# Changes to a nanobody modelled against mannose-6-phosphate isomerase

A phenylalanine on a strand, alongside isoleucine and tyrosine side chains, marks this site on mannose-6-phosphate isomerase from Bullifex. A helix and a tyrosine-bearing loop complete the surface. Every structure and outcome below is a computed prediction, and none is a laboratory measurement.

Target sequence: MVVDELKNIQKYEAILPALKDYKSYLYSECEDMNAFHSDSKKSTLIISKEGSCKLATTWREVKNSRDTTAVIILKEGEFALFLPGEKYLTKNCGKTIKFVLE

Starting nanobody: QVQLAESGGGLVQPGGSLRLSCSASGGISGFGYMGWYRQAPGKQRELVASILNLGIDITNYADSVKGRFTISRDNVEKRVYLEMNNLKPEDTAVYYCNAARGDVDYWGQGTQVTVSS

This is the structural model for those sequences.
């Protein structure tokens, strides 16, 4: 998971090729989720336009085979990028847009 | 080489409005990210507003212009605009259009905006 201010998004071109191709991608407003979701093939870009959004991600630690969860607040004007296979959950979001990328 | 051209600058009274326009040689379709920067005498160039298109327009604004300025993109006219409302003397600067593609930034020559009574 990558989180940064939207004004810095161009420095992530190596992992966000959508910035270079000028294509239209599927998008929707983020809603409260009851379970973690991931896409095995596509990246997910989440942008907070107004207010904030509570984000969670989870992974299994190799050392002890236990699930670890990180929770952050995505602030207005920030983005989060989830690479293929990375899990995410959104909750208590303001105006927040999710893009499904290639 | 891509050339950016700004227009719409001028002299305006406080509280007034201006609309800046930017075009690119060969059109703007090759740029998913475009922005407006400004530079006042003796100050560093700063971001004013930016627009990113991924199917819808995603805009970002400097705190000092939020609620007063609007960036927009017109794919038919192949232009990016900055609508500036409720202008203040501190908005006085040269305004530059910026577009990025890959590792290359393109800049216009700038257009002067002066807010004075």

Numbering is sequential along each chain and follows no antibody scheme. Each mutant is made from and compared with the best design so far, called the reference.

At the start, the binder's CDR2 residues Leu54, Ile56 and Ile58 surround the target's Phe99. In CDR1, Ser29 lies against target Tyr22, and Tyr33 against target Ile9 and Gln10.

## Asp103→Gly

Asp103→Gly, in CDR3, ranks better and becomes the reference. The aspartate only grazes the target's Glu13, whereas the glycine hydrogen-bonds to it through its backbone. Removing a negative charge near a glutamate plausibly eases repulsion. Elsewhere, binder Leu54 loses contact with target Ala18.

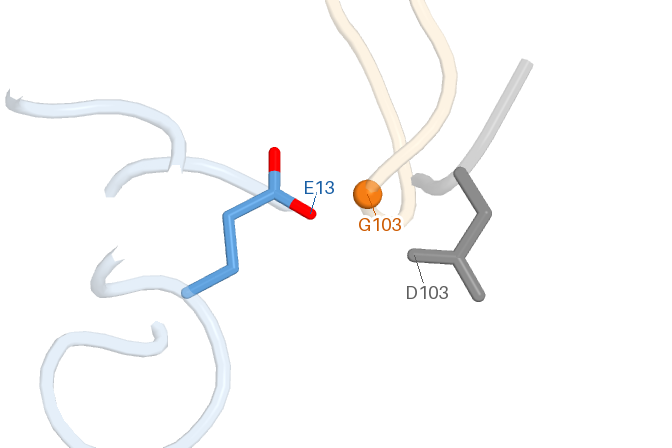
Asp103→Gly beside target Glu13, with the old side chain in gray, the new one in orange and the target in blue. Only one of the repeated predictions is pictured each time, with dashes for its possible hydrogen bonds; the text counts only contacts that most of the models share.

## Ser29→Phe, Gly32→Arg and Asp105→Gln

Together, Ser29→Phe and Gly32→Arg in CDR1 and Asp105→Gln in CDR3 are predicted to boost binding, and all are carried forward. Gly32 hardly reaches the target's Tyr22. Arg32 lies against target Leu19 and Tyr22, forms a salt bridge with Asp21, and hydrogen-bonds to the backbone of Ala18, Asp21 and Lys23. Its long, positively charged side chain suits a surface offering carbonyls and an acid.

Position 29 has no steady contact before or after this step, and position 105 merely brushes target Gln10 in both. Arginine is the likeliest contributor, although no mutant isolates it.

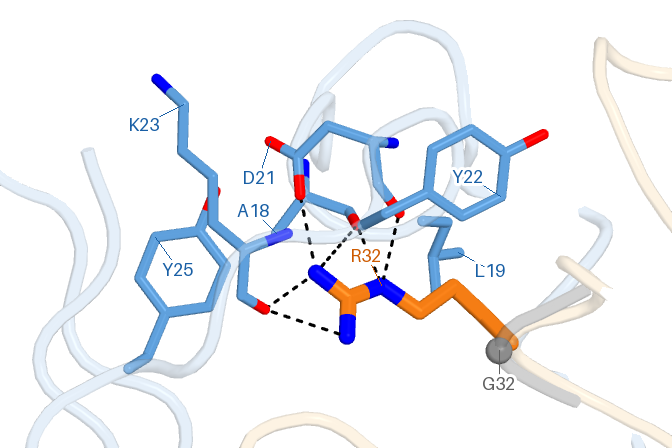
Gly32→Arg with target Ala18, Leu19, Asp21, Tyr22, Lys23 and Tyr25.

## Leu52→Arg and Leu54→Ile

The CDR2 pair Leu52→Arg and Leu54→Ile ranks far worse. The mutant cannot be placed confidently on the target. In the reference, Leu52 lightly touches target Leu6, Ile9, Leu19 and Ile47. Leu54 rests on target Ala18, Tyr25 and Phe99 and shares a backbone hydrogen bond with Tyr25. A charge among these nonpolar groups is a probable problem, but the isoleucine may also contribute.

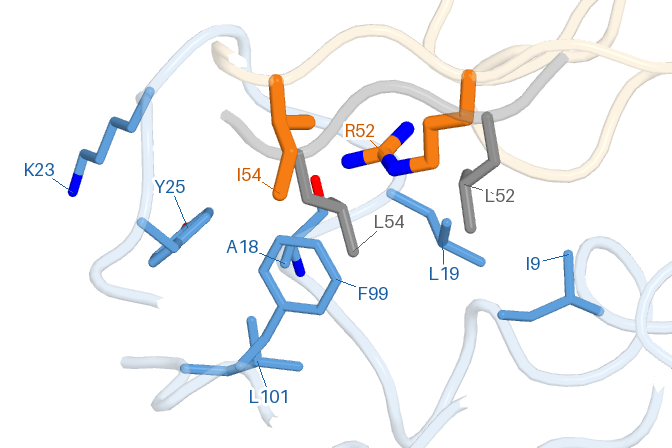
Leu52→Arg and Leu54→Ile laid onto the reference pose, near target Ile9, Leu19, Tyr25 and Phe99.

## Leu52→Asp

Leu52→Asp alone is predicted to diminish binding greatly. Again no reliable pose emerges. Although the leucine's contacts are light, its target neighbours are all hydrophobic. Failure with both arginine and aspartate suggests that this patch cannot compensate for burying a charge of either sign.

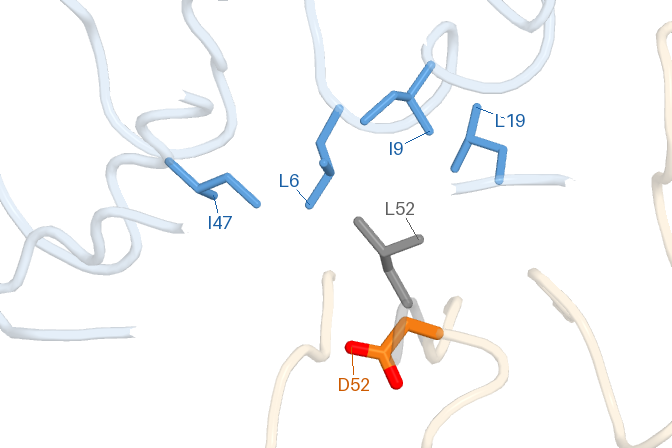
Leu52→Asp laid onto the reference pose, with target Leu6, Ile9, Leu19 and Ile47.

## Arg32→Lys, Leu54→Asp and Gly55→Glu

Combining Arg32→Lys in CDR1 with Leu54→Asp and Gly55→Glu in CDR2 gives a far worse rank. The binder's placement becomes uncertain. Lysine retains the charge of Arg32 but offers fewer hydrogen-bond donors to the target's backbone. The acids replace residues beside target Tyr25 and Phe99, where charge seems ill suited. These effects cannot be separated.

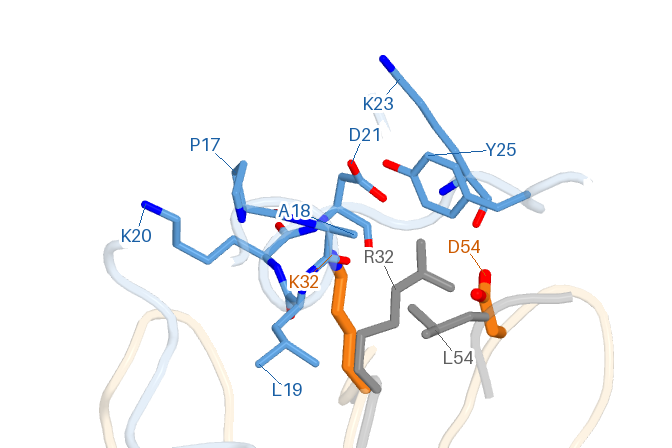
Arg32→Lys and Leu54→Asp laid onto the reference pose, near target Ala18, Asp21, Lys23 and Tyr25.

## Tyr33→Trp

With Tyr33→Trp in CDR1, predicted binding rises sharply, and this mutant becomes the reference. Tyrosine lies against the target's Lys7 and Gln10, and tryptophan extends that contact to Ile9. The larger ring probably covers the helix more fully. Binder Gln105 also gains a hydrogen bond to target Gln10, while binder Ala100 leaves Gln10 and Gly103 loses its bond to target Glu13.

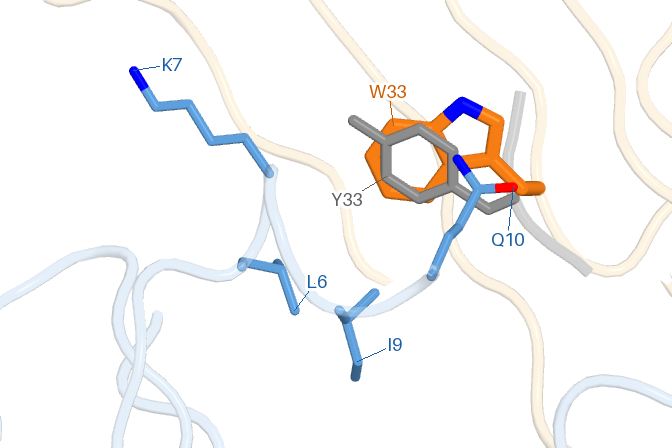
Tyr33→Trp against target Leu6, Lys7, Ile9 and Gln10.

## Gly103→Asn and Gln105→Asp

The CDR3 changes Gly103→Asn and Gln105→Asp rank better together, and both are kept. Position 105, now back to its original residue, exchanges a hydrogen bond with target Gln10 for a salt bridge with target Lys7. Position 103 remains peripheral: glycine skims target Glu13 and Lys20, and asparagine skims Lys11.

The pose also shifts. Binder Gly30 and Arg32 now hydrogen-bond to target Gln10 through their backbones, and Arg32 gives up its bonds to target Ala18, Asp21 and Lys23. The gain may reflect the new charge pair, the rearrangement or both.

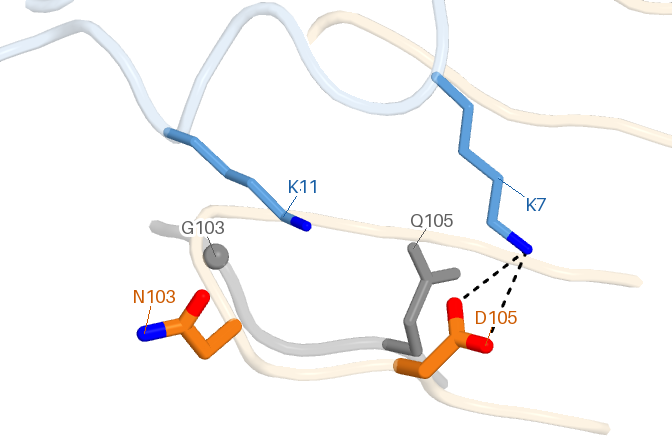
Gly103→Asn and Gln105→Asp near target Lys7 and Lys11, with the old binder laid onto the new pose.

## Trp33→Tyr and Asp105→Glu

A large predicted loss of binding follows Trp33→Tyr in CDR1 with Asp105→Glu in CDR3. In the shifted pose, Trp33 covers target Leu6 and Lys7, whereas tyrosine contacts Lys7, Ile9 and Gln10. Glu105 keeps the negative charge but loses the salt bridge to Lys7 and finds no stable partner. The result agrees with the earlier preference for tryptophan and hints that the acid's length matters too.

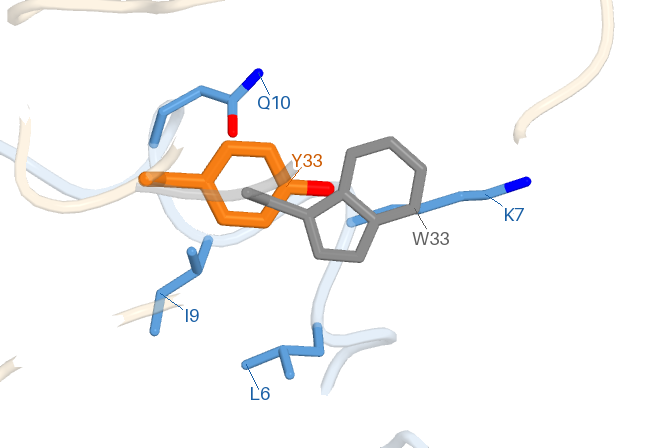
Trp33→Tyr with target Leu6, Lys7, Ile9 and Gln10.

## Arg101→His

Arg101→His, in CDR3, leaves the rank essentially unchanged, so the reference stands. Arginine rests on target Gln10 and forms a salt bridge with Glu13. Histidine touches both and hydrogen-bonds to Glu13, which apparently serves about as well as the charge pair.

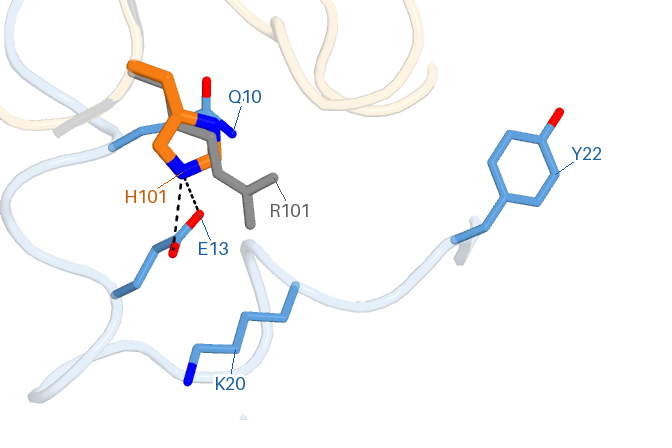
Arg101→His with target Gln10, Glu13, Lys20 and Tyr22.

## Asn103→Glu

The CDR3 mutant Asn103→Glu ranks far worse. It has no dependable pose. Asn103 only grazes the target's Lys11, which might even seem to welcome an acid, so the contacts do not explain the loss. The earlier benefit of removing Asp103 does suggest that negative charge is unfavourable here.

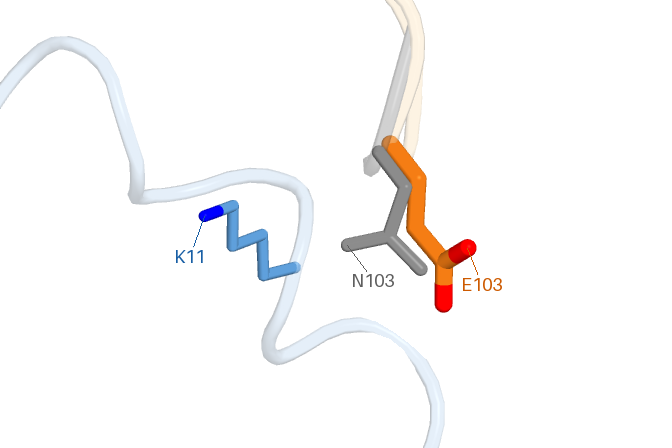
Asn103→Glu laid onto the reference pose beside target Lys11.

## Gly30→Glu, Leu54→Ile and Ile56→Val

Gly30→Glu in CDR1, with Leu54→Ile and Ile56→Val in CDR2, is predicted to diminish binding. The backbone hydrogen bond from position 30 moves from target Gln10 to Tyr22. Ile54 keeps target Phe99 but loses Tyr25, while Val56 retains the contacts of Ile56 with target Tyr27 and Phe99. Binder Ile58 loses target Ile97, and binder Arg32 regains the backbone of target Ala18. Thinner hydrophobic coverage may outweigh that recovered bond.

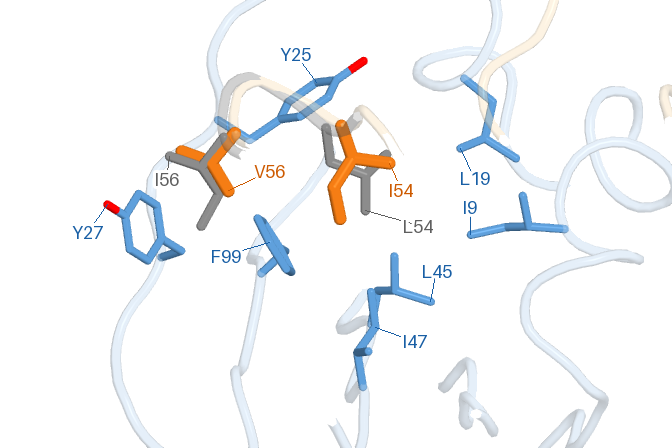
Leu54→Ile and Ile56→Val near target Tyr25, Tyr27, Ile47 and Phe99.

## Arg32→Asn and Leu54→Ile

Pairing Arg32→Asn in CDR1 with Leu54→Ile in CDR2 ranks far worse. The shorter asparagine preserves contact with target Leu19 and Tyr22 but loses the arginine's hydrogen bonds to Gln10 and Tyr25. Ile54 again misses target Tyr25, perhaps because it branches closer to the backbone than leucine.

Binder Gly30, Trp33 and framework Tyr37 also lose contacts with target Gln10, Leu6 and Lys7, respectively. New contacts from binder Trp33 and Ala100 to target Gln10, and from Gly102 to target Glu13, evidently do not compensate.

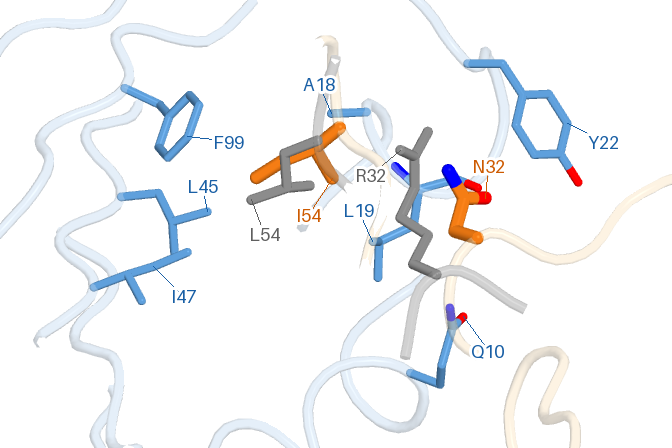
Arg32→Asn and Leu54→Ile near target Gln10, Leu19, Tyr22 and Phe99.

## Asp105→Leu

Predicted binding falls steeply with Asp105→Leu in CDR3. No convincing pose remains. Leucine resembles aspartate in shape but cannot form its salt bridge with the target's Lys7. This single change supports a role for the short acid in the current pose, although glutamine was tolerated in the earlier one.

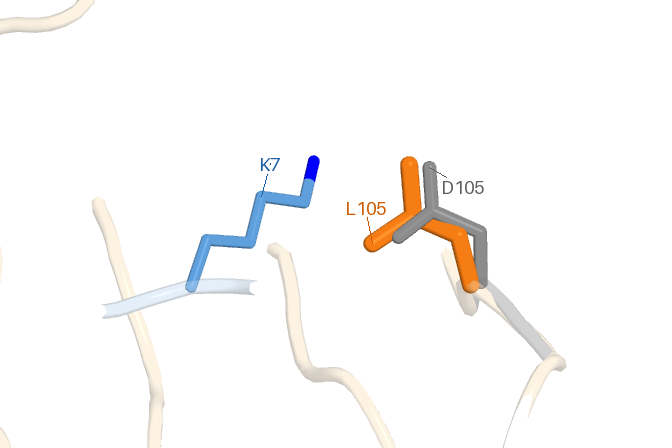
Asp105→Leu laid onto the reference pose beside target Lys7.

## Arg32→Thr and Ile58→Leu

Arg32→Thr in CDR1 and Ile58→Leu in CDR2 together rank far worse. Threonine touches target Leu19 and bonds to the backbone of Asp21, but lacks the arginine's contacts with Gln10, Tyr22 and Tyr25. Leu58 keeps target Lys49 and Phe99 while losing Ile47 and Ile97.

The pose shifts, again costing binder Gly30, Trp33 and Tyr37 contacts with the helix. Gains include binder Leu47 against target Lys7 and a restored backbone bond between binder Leu54 and target Tyr25. Shorter reach at 32, altered branching at 58 or both could explain the decline.

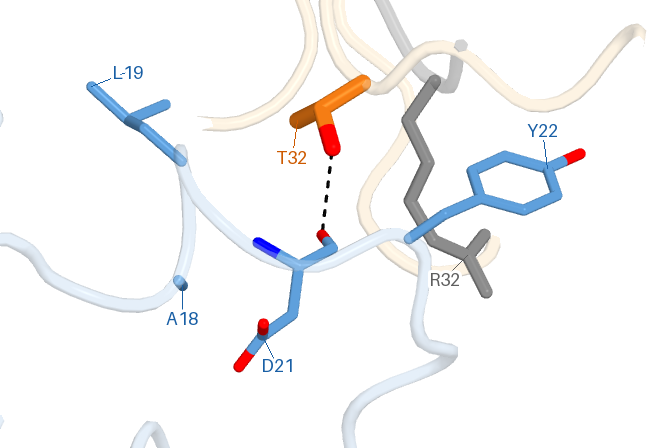
Arg32→Thr with target Ala18, Leu19, Asp21 and Tyr22, the old binder laid onto the new pose.

## Gly55→Tyr and Gly102→Leu

Gly55→Tyr in CDR2 with Gly102→Leu in CDR3 is predicted to diminish binding substantially. Gly55 skims target Lys23 and Ser24, whereas tyrosine settles against Tyr25. Position 102 stays marginal, brushing target Gln10 and Lys11 and, as leucine, Glu13. Binder Arg32 loses its hydrogen bond to target Tyr25, and binder Ile58 loses its packing on target Lys49. The added bulk may disturb these neighbours, but neither change can be singled out.

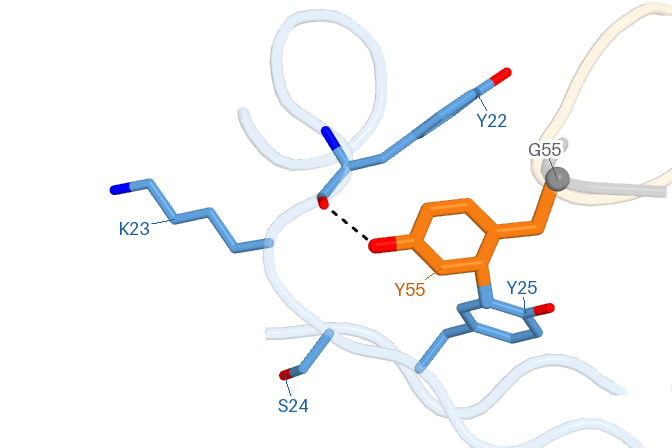
Gly55→Tyr with target Tyr22, Lys23, Ser24 and Tyr25.

## Gly102→Gln

Gly102→Gln, in CDR3, ranks about level with the reference and is not carried forward. The glycine's glancing contacts with target Gln10 and Lys11 give way to a hydrogen bond with Glu13. There seems to be room for a polar side chain, but the added bond brings no evident advantage.

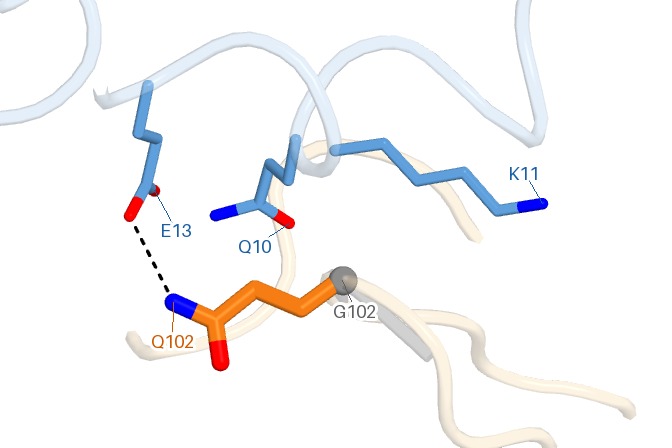
Gly102→Gln with target Gln10, Lys11 and Glu13.

## The final design

The best design is the reference established by Gly103→Asn and Gln105→Asp. It differs from the start by Ser29→Phe, Gly32→Arg, Tyr33→Trp and Asp103→Asn, ranks far better, and has a confidently predicted interface.

Final nanobody: QVQLAESGGGLVQPGGSLRLSCSASGGIFGFRWMGWYRQAPGKQRELVASILNLGIDITNYADSVKGRFTISRDNVEKRVYLEMNNLKPEDTAVYYCNAARGNVDYWGQGTQVTVSS

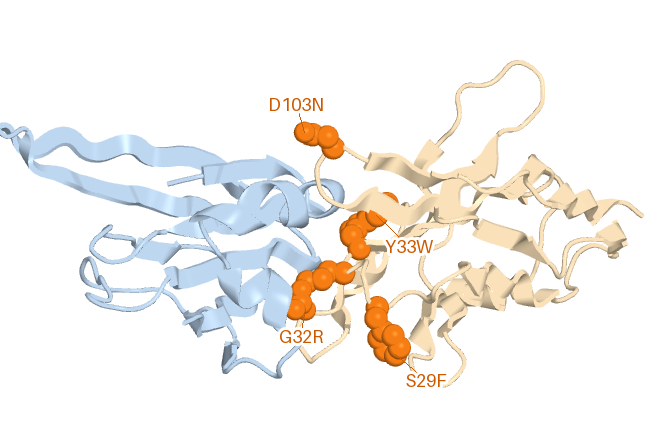
The final complex, with the target in pale blue, the binder in pale orange and side chains that differ from the start as orange spheres.

## What the predictions favour

On the target's helix, the predictions favour tryptophan at binder position 33, covering Leu6 and Lys7. Target Lys7 also pairs with binder Asp105, hydrogen-bonds to Tyr37 and Asn98, and rests against Ala100. A long hydrogen-bond donor at binder position 32 links target Gln10, Leu19, Tyr22 and Tyr25. Arginine fills that role, although its replacements are only tested alongside other changes.

CDR2 supplies the hydrophobic surface, with binder Leu52 on target Leu6 and Ile9, and binder Leu54, Ile56 and Ile58 around target Phe99. Every mutant that alters these residues ranks worse, even with similar side chains, though most carry several changes. Nearby, binder Thr59 and Asn60 bond to target Lys49, and binder Lys66 pairs with target Glu76, all untested by mutation.

Binder positions 101 and 102 tolerate the polar alternatives tried, without gain. The predictions argue against charge at binder position 52, an acid at 103 and leucine at 105, and less directly against a longer acid at 105 or added bulk at 55.